The target is a DRTGG domain-containing protein from Rhodococcus.

Target sequence: MTISAEVNCVETASRTRRVLFVGRPGAGTELTRWVALRQWASDRGIESITECEGDVVCAIATEDVLDGLCSPSDAMAMQLARARGVPCVGVRDAHVLQDAI

Starting nanobody binder, numbered sequentially along the chain: EVQLVESGGGVVQPGGSLRLSCVASRIKLGFLRMAWYRQTPGNQRDWLATIRTDGSIKYADSVKGRFTVSRDNAKNTVYLQMNSLRPEDTALYYCRDSIYSYWGQGTLVTVSS

The predicted pose of the binder on its target:
Amino acid sequence: MTISAEVNCVETASRTRRVLFVGRPGAGTELTRWVALRQWASDRGIESITECEGDVVCAIATEDVLDGLCSPSDAMAMQLARARGVPCVGVRDAHVLQDAI
Amino acid sequence: EVQLVESGGGVVQPGGSLRLSCVASRIKLGFLRMAWYRQTPGNQRDWLATIRTDGSIKYADSVKGRFTVSRDNAKNTVYLQMNSLRPEDTALYYCRDSIYSYWGQGTLVTVSS
């Protein structure tokens, strides 16, 4: 008898924490850290998203996004995150995020 | 509420110079990256340059060598020094921070004889 289906239904009604990833990482170190951060989030049941929807606890932005050199959709994602009070850090500083959540 | 106010625009002849200012309220620019953009009617805003918190600067190829960005944290102001101005530099100029505050009204630069 699988009771986990009913428990999963109840648990899926609860909010899953999300991390917003903004931009396209450059090759090398930034990409490596980006991939590691997505894996870190996955390991903790934190959903990685690209549109600022739901319970977003942090945004992680590439260097180009922080420099203001990004697509219109990336800019909109940053503005929505800001409007919702979502703290943003760069890929380089993501250890601050990992310590806080 | 964060406000960014651009100023210093005007009419100048080709080859001339102007210095634009960007003053912020309710945030400290020293903790943020600051970028300059320009826009002509019917077009997207073009990125020009970014000054980072450590003082390093990145420029678009179109302005490298002619434009210089600087920051005065005591005045909470970022500057764009524009030299060797050309008619194609005619545009509305804006600044923006790395937390993507709403755009200000900009400051108009007109380069014409």

Everything said here about binding comes from computed structures and outcomes, not from measurements.

How would R33S+T50V change the binder's interaction with the target? It is predicted to weaken it greatly. In the starting design, our template, R33 in CDR1 forms salt bridges with the target's E63 and D67, while T50 in CDR2 hydrogen-bonds to the backbone of that same D67. Serine has no charge and valine no hydroxyl, which may be why the mutant finds no reliable binding position.

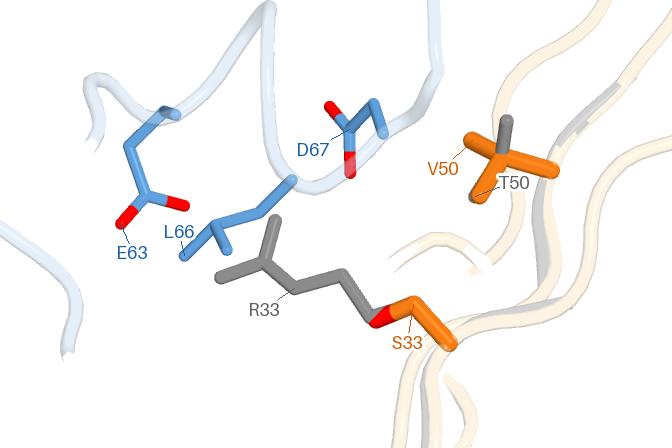
R33S+T50V overlaid on the template's pose near target E63, L66 and D67, with old side chains gray, new ones orange and target residues blue. Throughout, dashed lines are the polar contacts of just the one model drawn; some don't hold up in repeat predictions, and the text doesn't count them.

Could D97N+S98N cost the binder some of its grip? Yes, the modelled grip loosens sharply. In CDR3, D97 only grazes the target's R82, and S98 its L66 and M78. Removing a negative charge near an arginine could hurt, but such faint contacts hardly explain why the placement becomes uncertain.

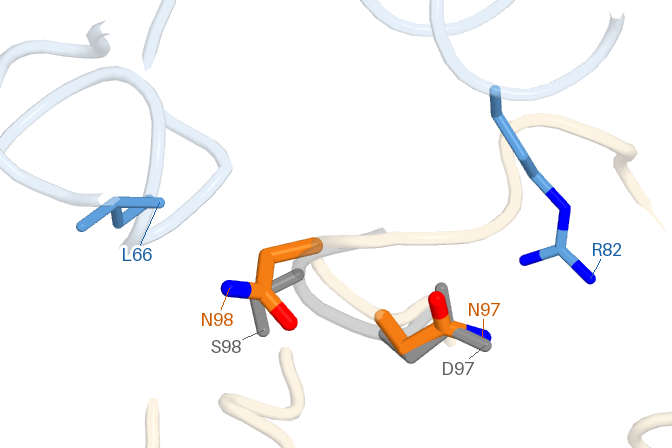
D97N+S98N overlaid on the template's pose near target L66 and R82.

Is the L29I+S101G mutant going to bind worse? Yes, far worse by prediction, with no dependable docking. L29 in CDR1 has no lasting contact, and S101 in CDR3 just brushes the target's Q79 and R82. The contacts offer no explanation.

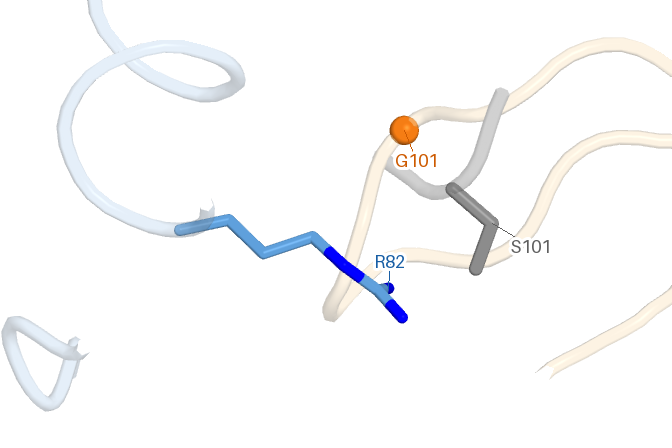
S101G overlaid on the template's pose near target R82.

What would R96L+S98Y do to the interaction? It is expected to weaken it severely. Both CDR3 residues sit at the fringe, R96 near the target's A75 and Q79, and S98 near its L66 and M78. The mutant never settles convincingly, perhaps because a bulky ring or a lost charge disturbs the loop.

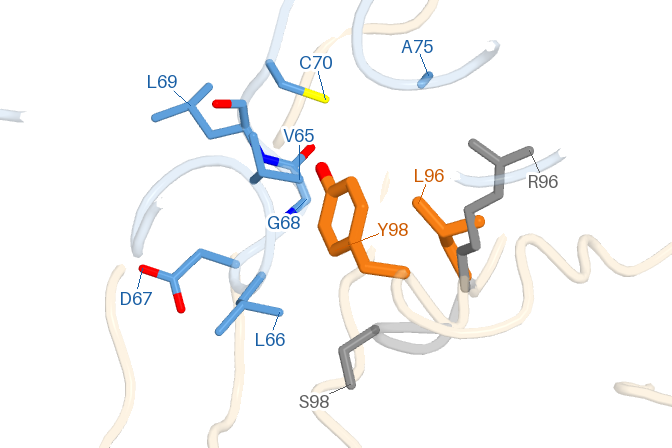
R96L+S98Y overlaid on the template's pose near target L66, D67 and A75.

Could R33H+S101Q loosen the binder's hold? Yes, the computed hold is much weaker, and the binding position is unclear. Histidine is shorter than arginine and mostly neutral, so it probably cannot replace the salt bridges to the target's E63 and D67. The glutamine, at a marginal contact, may also contribute.

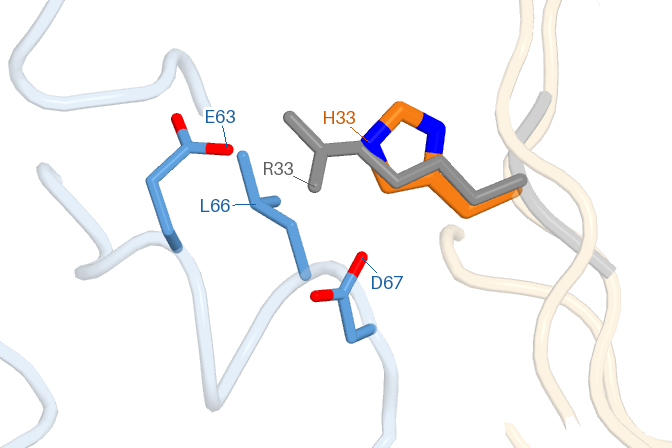
R33H overlaid on the template's pose near target E63, L66 and D67.

Will the R52Y+Y100W mutant bind less well? Yes, it is predicted to bind far less well. R52 in CDR2 pairs with the target's D67. Y100 in CDR3 hydrogen-bonds to the backbone of target V65 and nestles among V65, C70, A75 and M78. Losing the charge or replacing the phenol with a larger ring could each account for the unsettled placement.

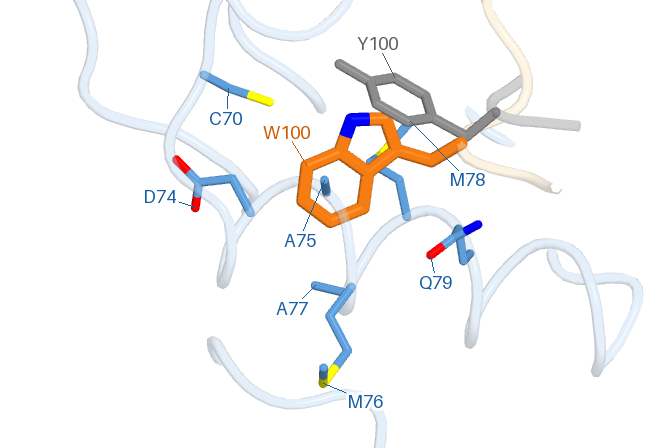
Y100W overlaid on the template's pose near target C70, A75 and M78.

How would R96K+Y100R+Y102H affect the interaction? It would weaken it greatly in the model, leaving no trustworthy arrangement. R96 and Y102 only skim the target near its Q79. Y100R trades a well-seated ring for a charge in largely nonpolar surroundings, a plausible cause, though all these CDR3 mutations arrive together.

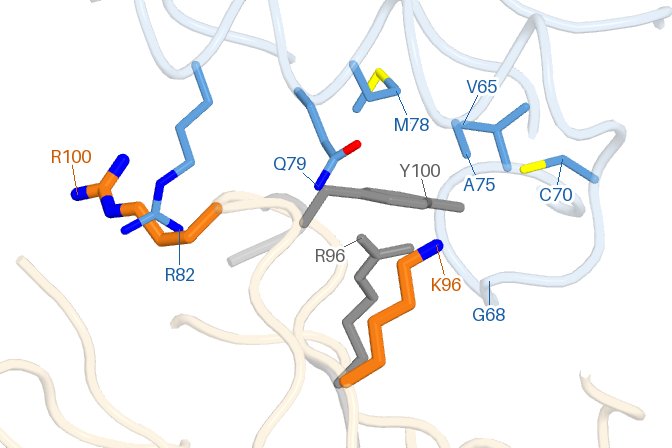
Y100R+R96K overlaid on the template's pose near target V65, M78 and R82.

Could R33Y+Y100F cost the binder some grip? Yes, the predicted grip slackens drastically, with no clear way to dock. Tyrosine cannot form R33's salt bridges, and phenylalanine lacks the hydroxyl that Y100 offers the target's V65 backbone. Every mutant so far that removes R33 fares badly, but each also changes something else.

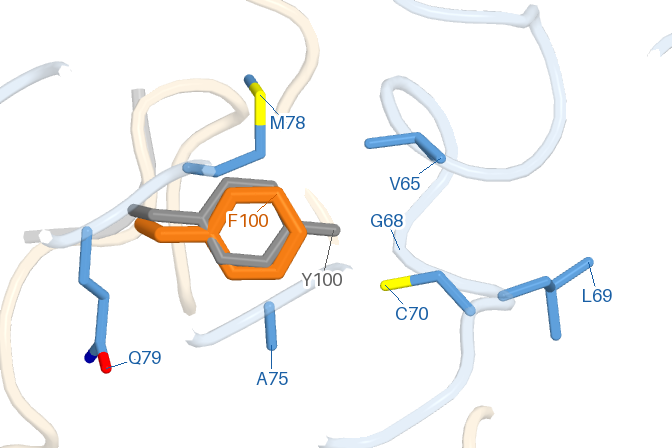
Y100F near target V65, C70, A75 and M78.

Is the K58R+S101G mutant going to bind worse? No, it is predicted to bind better, and it becomes the template. K58 in CDR2 pairs only with the target's D64, whereas R58 bridges D64 and D67 and lies against E63. Arginine's broad guanidinium group seems well suited to this acidic helix, while G101 merely grazes target R82.

The whole binder also shifts. Its framework Y37 moves its hydrogen bond from the target's G68 backbone to that of D67, its W47 leans on D67, and its T50 switches from that aspartate's backbone to its side chain. The arginine is the likelier source of the gain, but it is not tested alone.

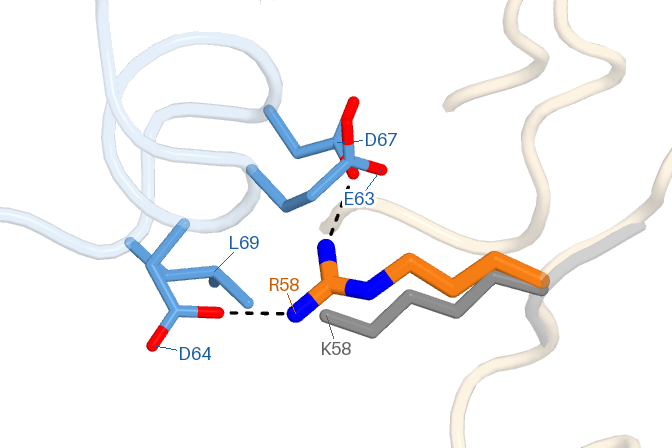
K58R near target E63, D64, D67 and L69, with the old binder overlaid on the new pose.

How would I99F+Y100S alter the interaction? It is computed to weaken it greatly. In the shifted template, I99 in CDR3 rests against the target's P87 and V89 and makes a backbone hydrogen bond with its strand residue C88. Y100 now lies on target P87. Reshaping both neighbors at once may unseat the loop, as the mutant has no reliable placement.

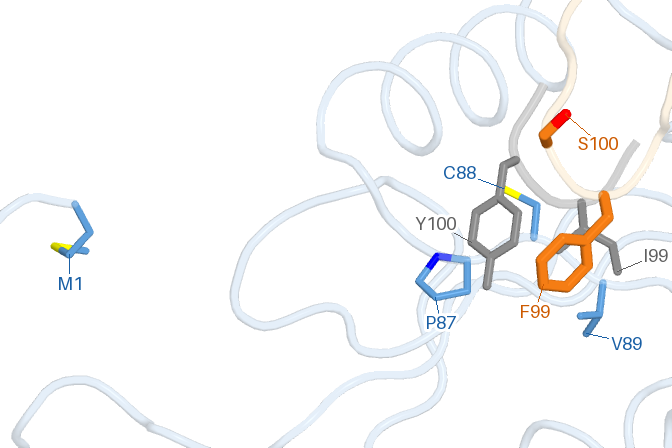
I99F+Y100S near target P87, C88 and V89.

Could R96I+Y100M weaken the binder's grip? Yes, the modelled grip loosens a great deal, and the docking is uncertain. Isoleucine removes a positive charge close to the target's R82, which ought to ease repulsion, while methionine replaces the ring on target P87. The contacts give no clear reason for so large a loss.

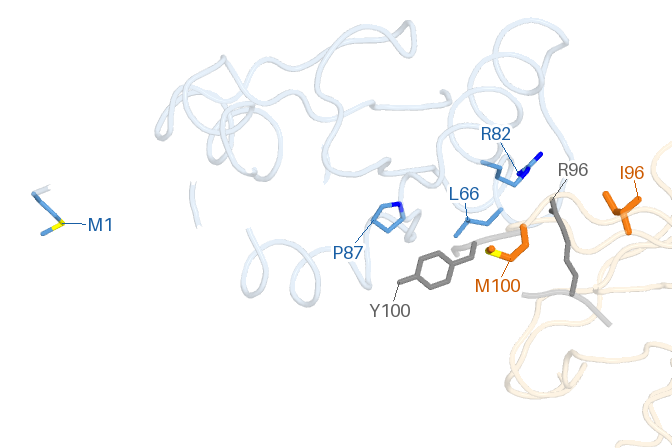
Y100M+R96I near target L66, R82 and P87.

Does the T53S+I99Y mutant bind worse? No, about equally by prediction, so the template stays. In CDR2, serine keeps threonine's hydrogen bonds to the target's D93 but loses its snug contact there. Y99 retains isoleucine's contacts with target P87, C88 and V89, so this position appears to have room for a ring.

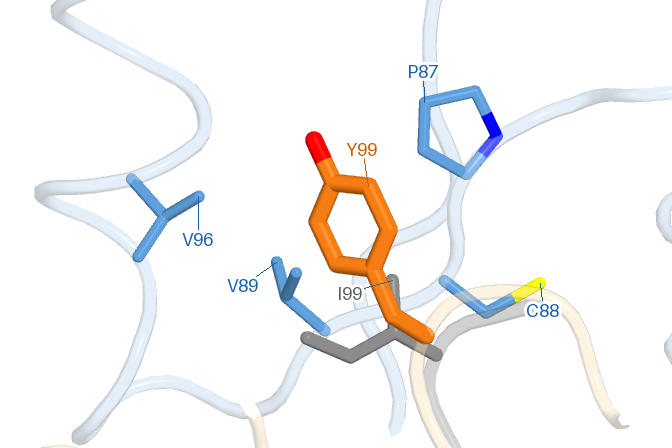
I99Y near target P87, C88 and V89.

What would R58Y+Y100F do to the interaction? It is expected to weaken it severely, leaving the binding position in doubt. Phenylalanine keeps a ring where Y100 meets the target's P87, but tyrosine cannot supply R58's salt bridges to target D64 and D67. The missing charge is the more obvious suspect.

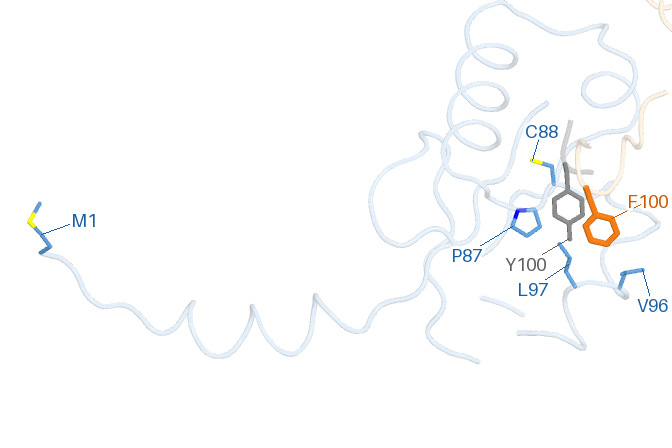
Y100F near target M1, P87 and C88.

Could R96K+S98T+Y100S cost the binder some of its hold? No, the predicted hold tightens, and this mutant is the new template. T98 keeps serine's backbone hydrogen bond to the target's R82 and adds contact with its L66, plausibly through the extra methyl group. S100 gives up target P87, and K96 still sits near the like charge of R82. The binder's I99 now meets L66 and R82 too, although its T53 draws back from target D93.

The gain may come from this resettling of CDR3. R96K and Y100S each appeared in much poorer mutants, so their effects seem to depend on their company.

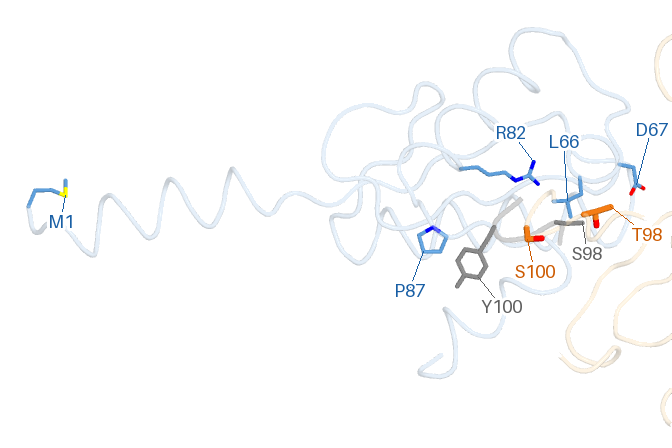
S98T+Y100S near target L66, R82 and P87.

Will the T98I+I99V mutant bind worse? Yes, it is predicted to, and the template stays. I98 preserves threonine's contacts with the target's L66 and R82. The smaller V99 leaves those residues for target P87, C88 and V89. Losing that reach to L66 may be the cost, though the mutations are not separated.

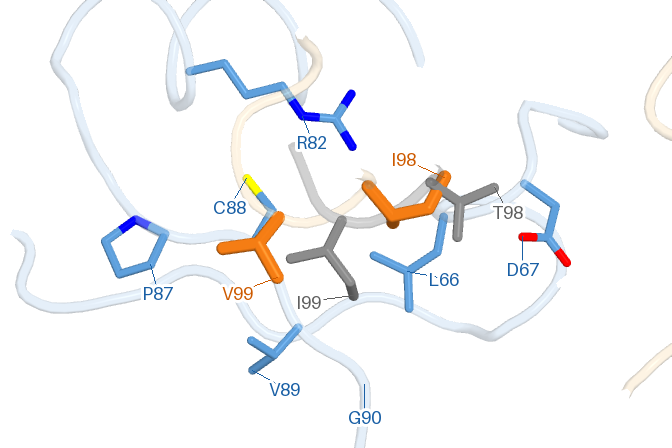
T98I+I99V near target L66, R82, P87 and V89.

How would T53L+I99F change the interaction? It would strengthen it in the model, and the mutant takes over as template. L53 presses against the target's D93, which threonine had only brushed. F99 keeps the contact with target L66 and the backbone hydrogen bond to R82, and extends to C88, V89 and D93. Both larger side chains appear to fill available space. I99F fared badly on an earlier template, so the surrounding residues probably matter.

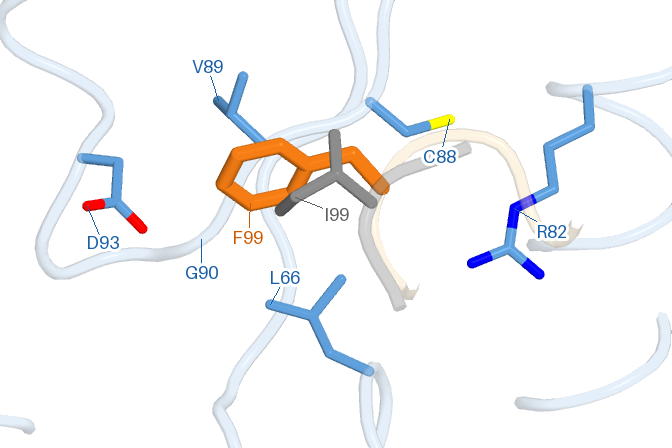
I99F near target L66, R82, C88, V89 and D93.

Could R52K+L53S+D54E loosen the grip? Yes, the computed grip loosens sharply, with no dependable placement. In the template's CDR2, R52 pairs with the target's E63, D54 pairs with its R92, and L53 rests on its D93. The charges are preserved, but their shape and reach change and the leucine's bulk is gone, so fit probably counts as well as charge.

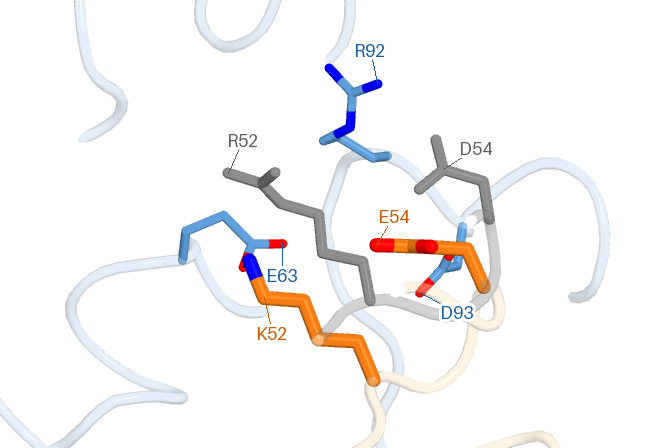
R52K+D54E near target E63, R92 and D93.

Is the R58K+F99L mutant going to bind worse? Yes, far worse by prediction, and its position is uncertain. R58 bridges the target's D64 and D67 and hydrogen-bonds to its E63 backbone, a network that lysine is unlikely to match. Leucine also offers less surface than F99 between target L66 and V89. Either loss could be responsible.

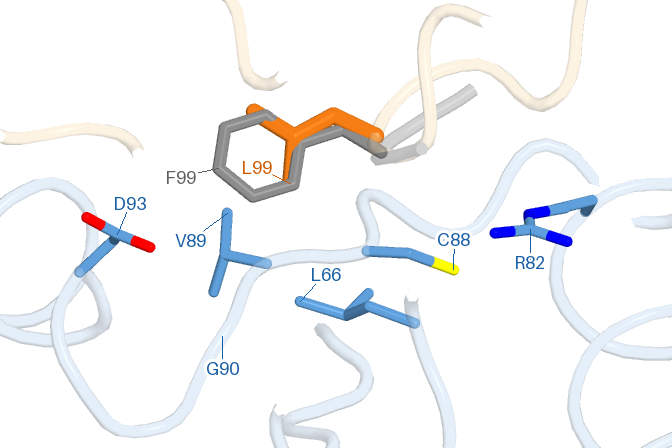
F99L overlaid on the template's pose near target L66, C88, V89 and D93.

The best design is therefore the last template, carrying T53L+K58R+R96K+S98T+I99F+Y100S+S101G. It is predicted to bind far better than the start, with a confidently modelled interface.

Final sequence: EVQLVESGGGVVQPGGSLRLSCVASRIKLGFLRMAWYRQTPGNQRDWLATIRLDGSIRYADSVKGRFTVSRDNAKNTVYLQMNSLRPEDTALYYCKDTFSGYWGQGTLVTVSS

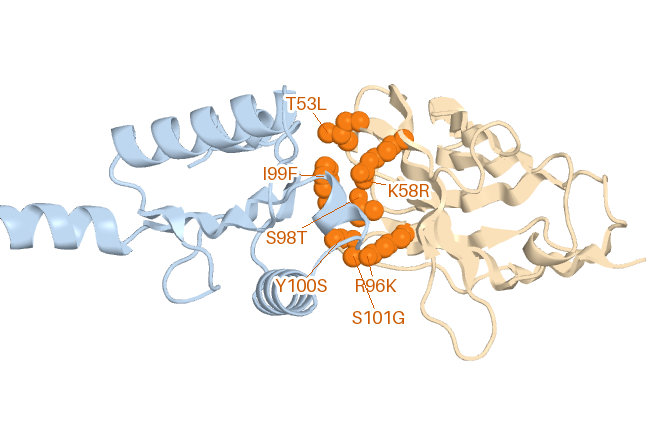
The final complex, with the target pale blue, the binder pale orange and side chains that differ from the start as orange spheres.

What does this target want from a binder? The predictions favor arginines at binder positions 33, 52 and 58, facing the acidic helix that carries target E63, D64 and D67. The binder's Y37 and T50 add hydrogen bonds to D67, and its W47 covers target D67 and L69. Beside the target's R92 and D93, the favored binder residues are aspartate at 54 and leucine at 53.

In CDR3, the predictions favor threonine at 98 and phenylalanine at 99, both lying against target L66 and bonding through their backbones to R82, with the ring reaching C88 and V89. Small residues at binder positions 100 and 101 suit this arrangement. The changes to avoid appear to be replacing those arginines, even with lysine, and shrinking position 99. Since every mutant combines mutations, these preferences are inferences about residues working together.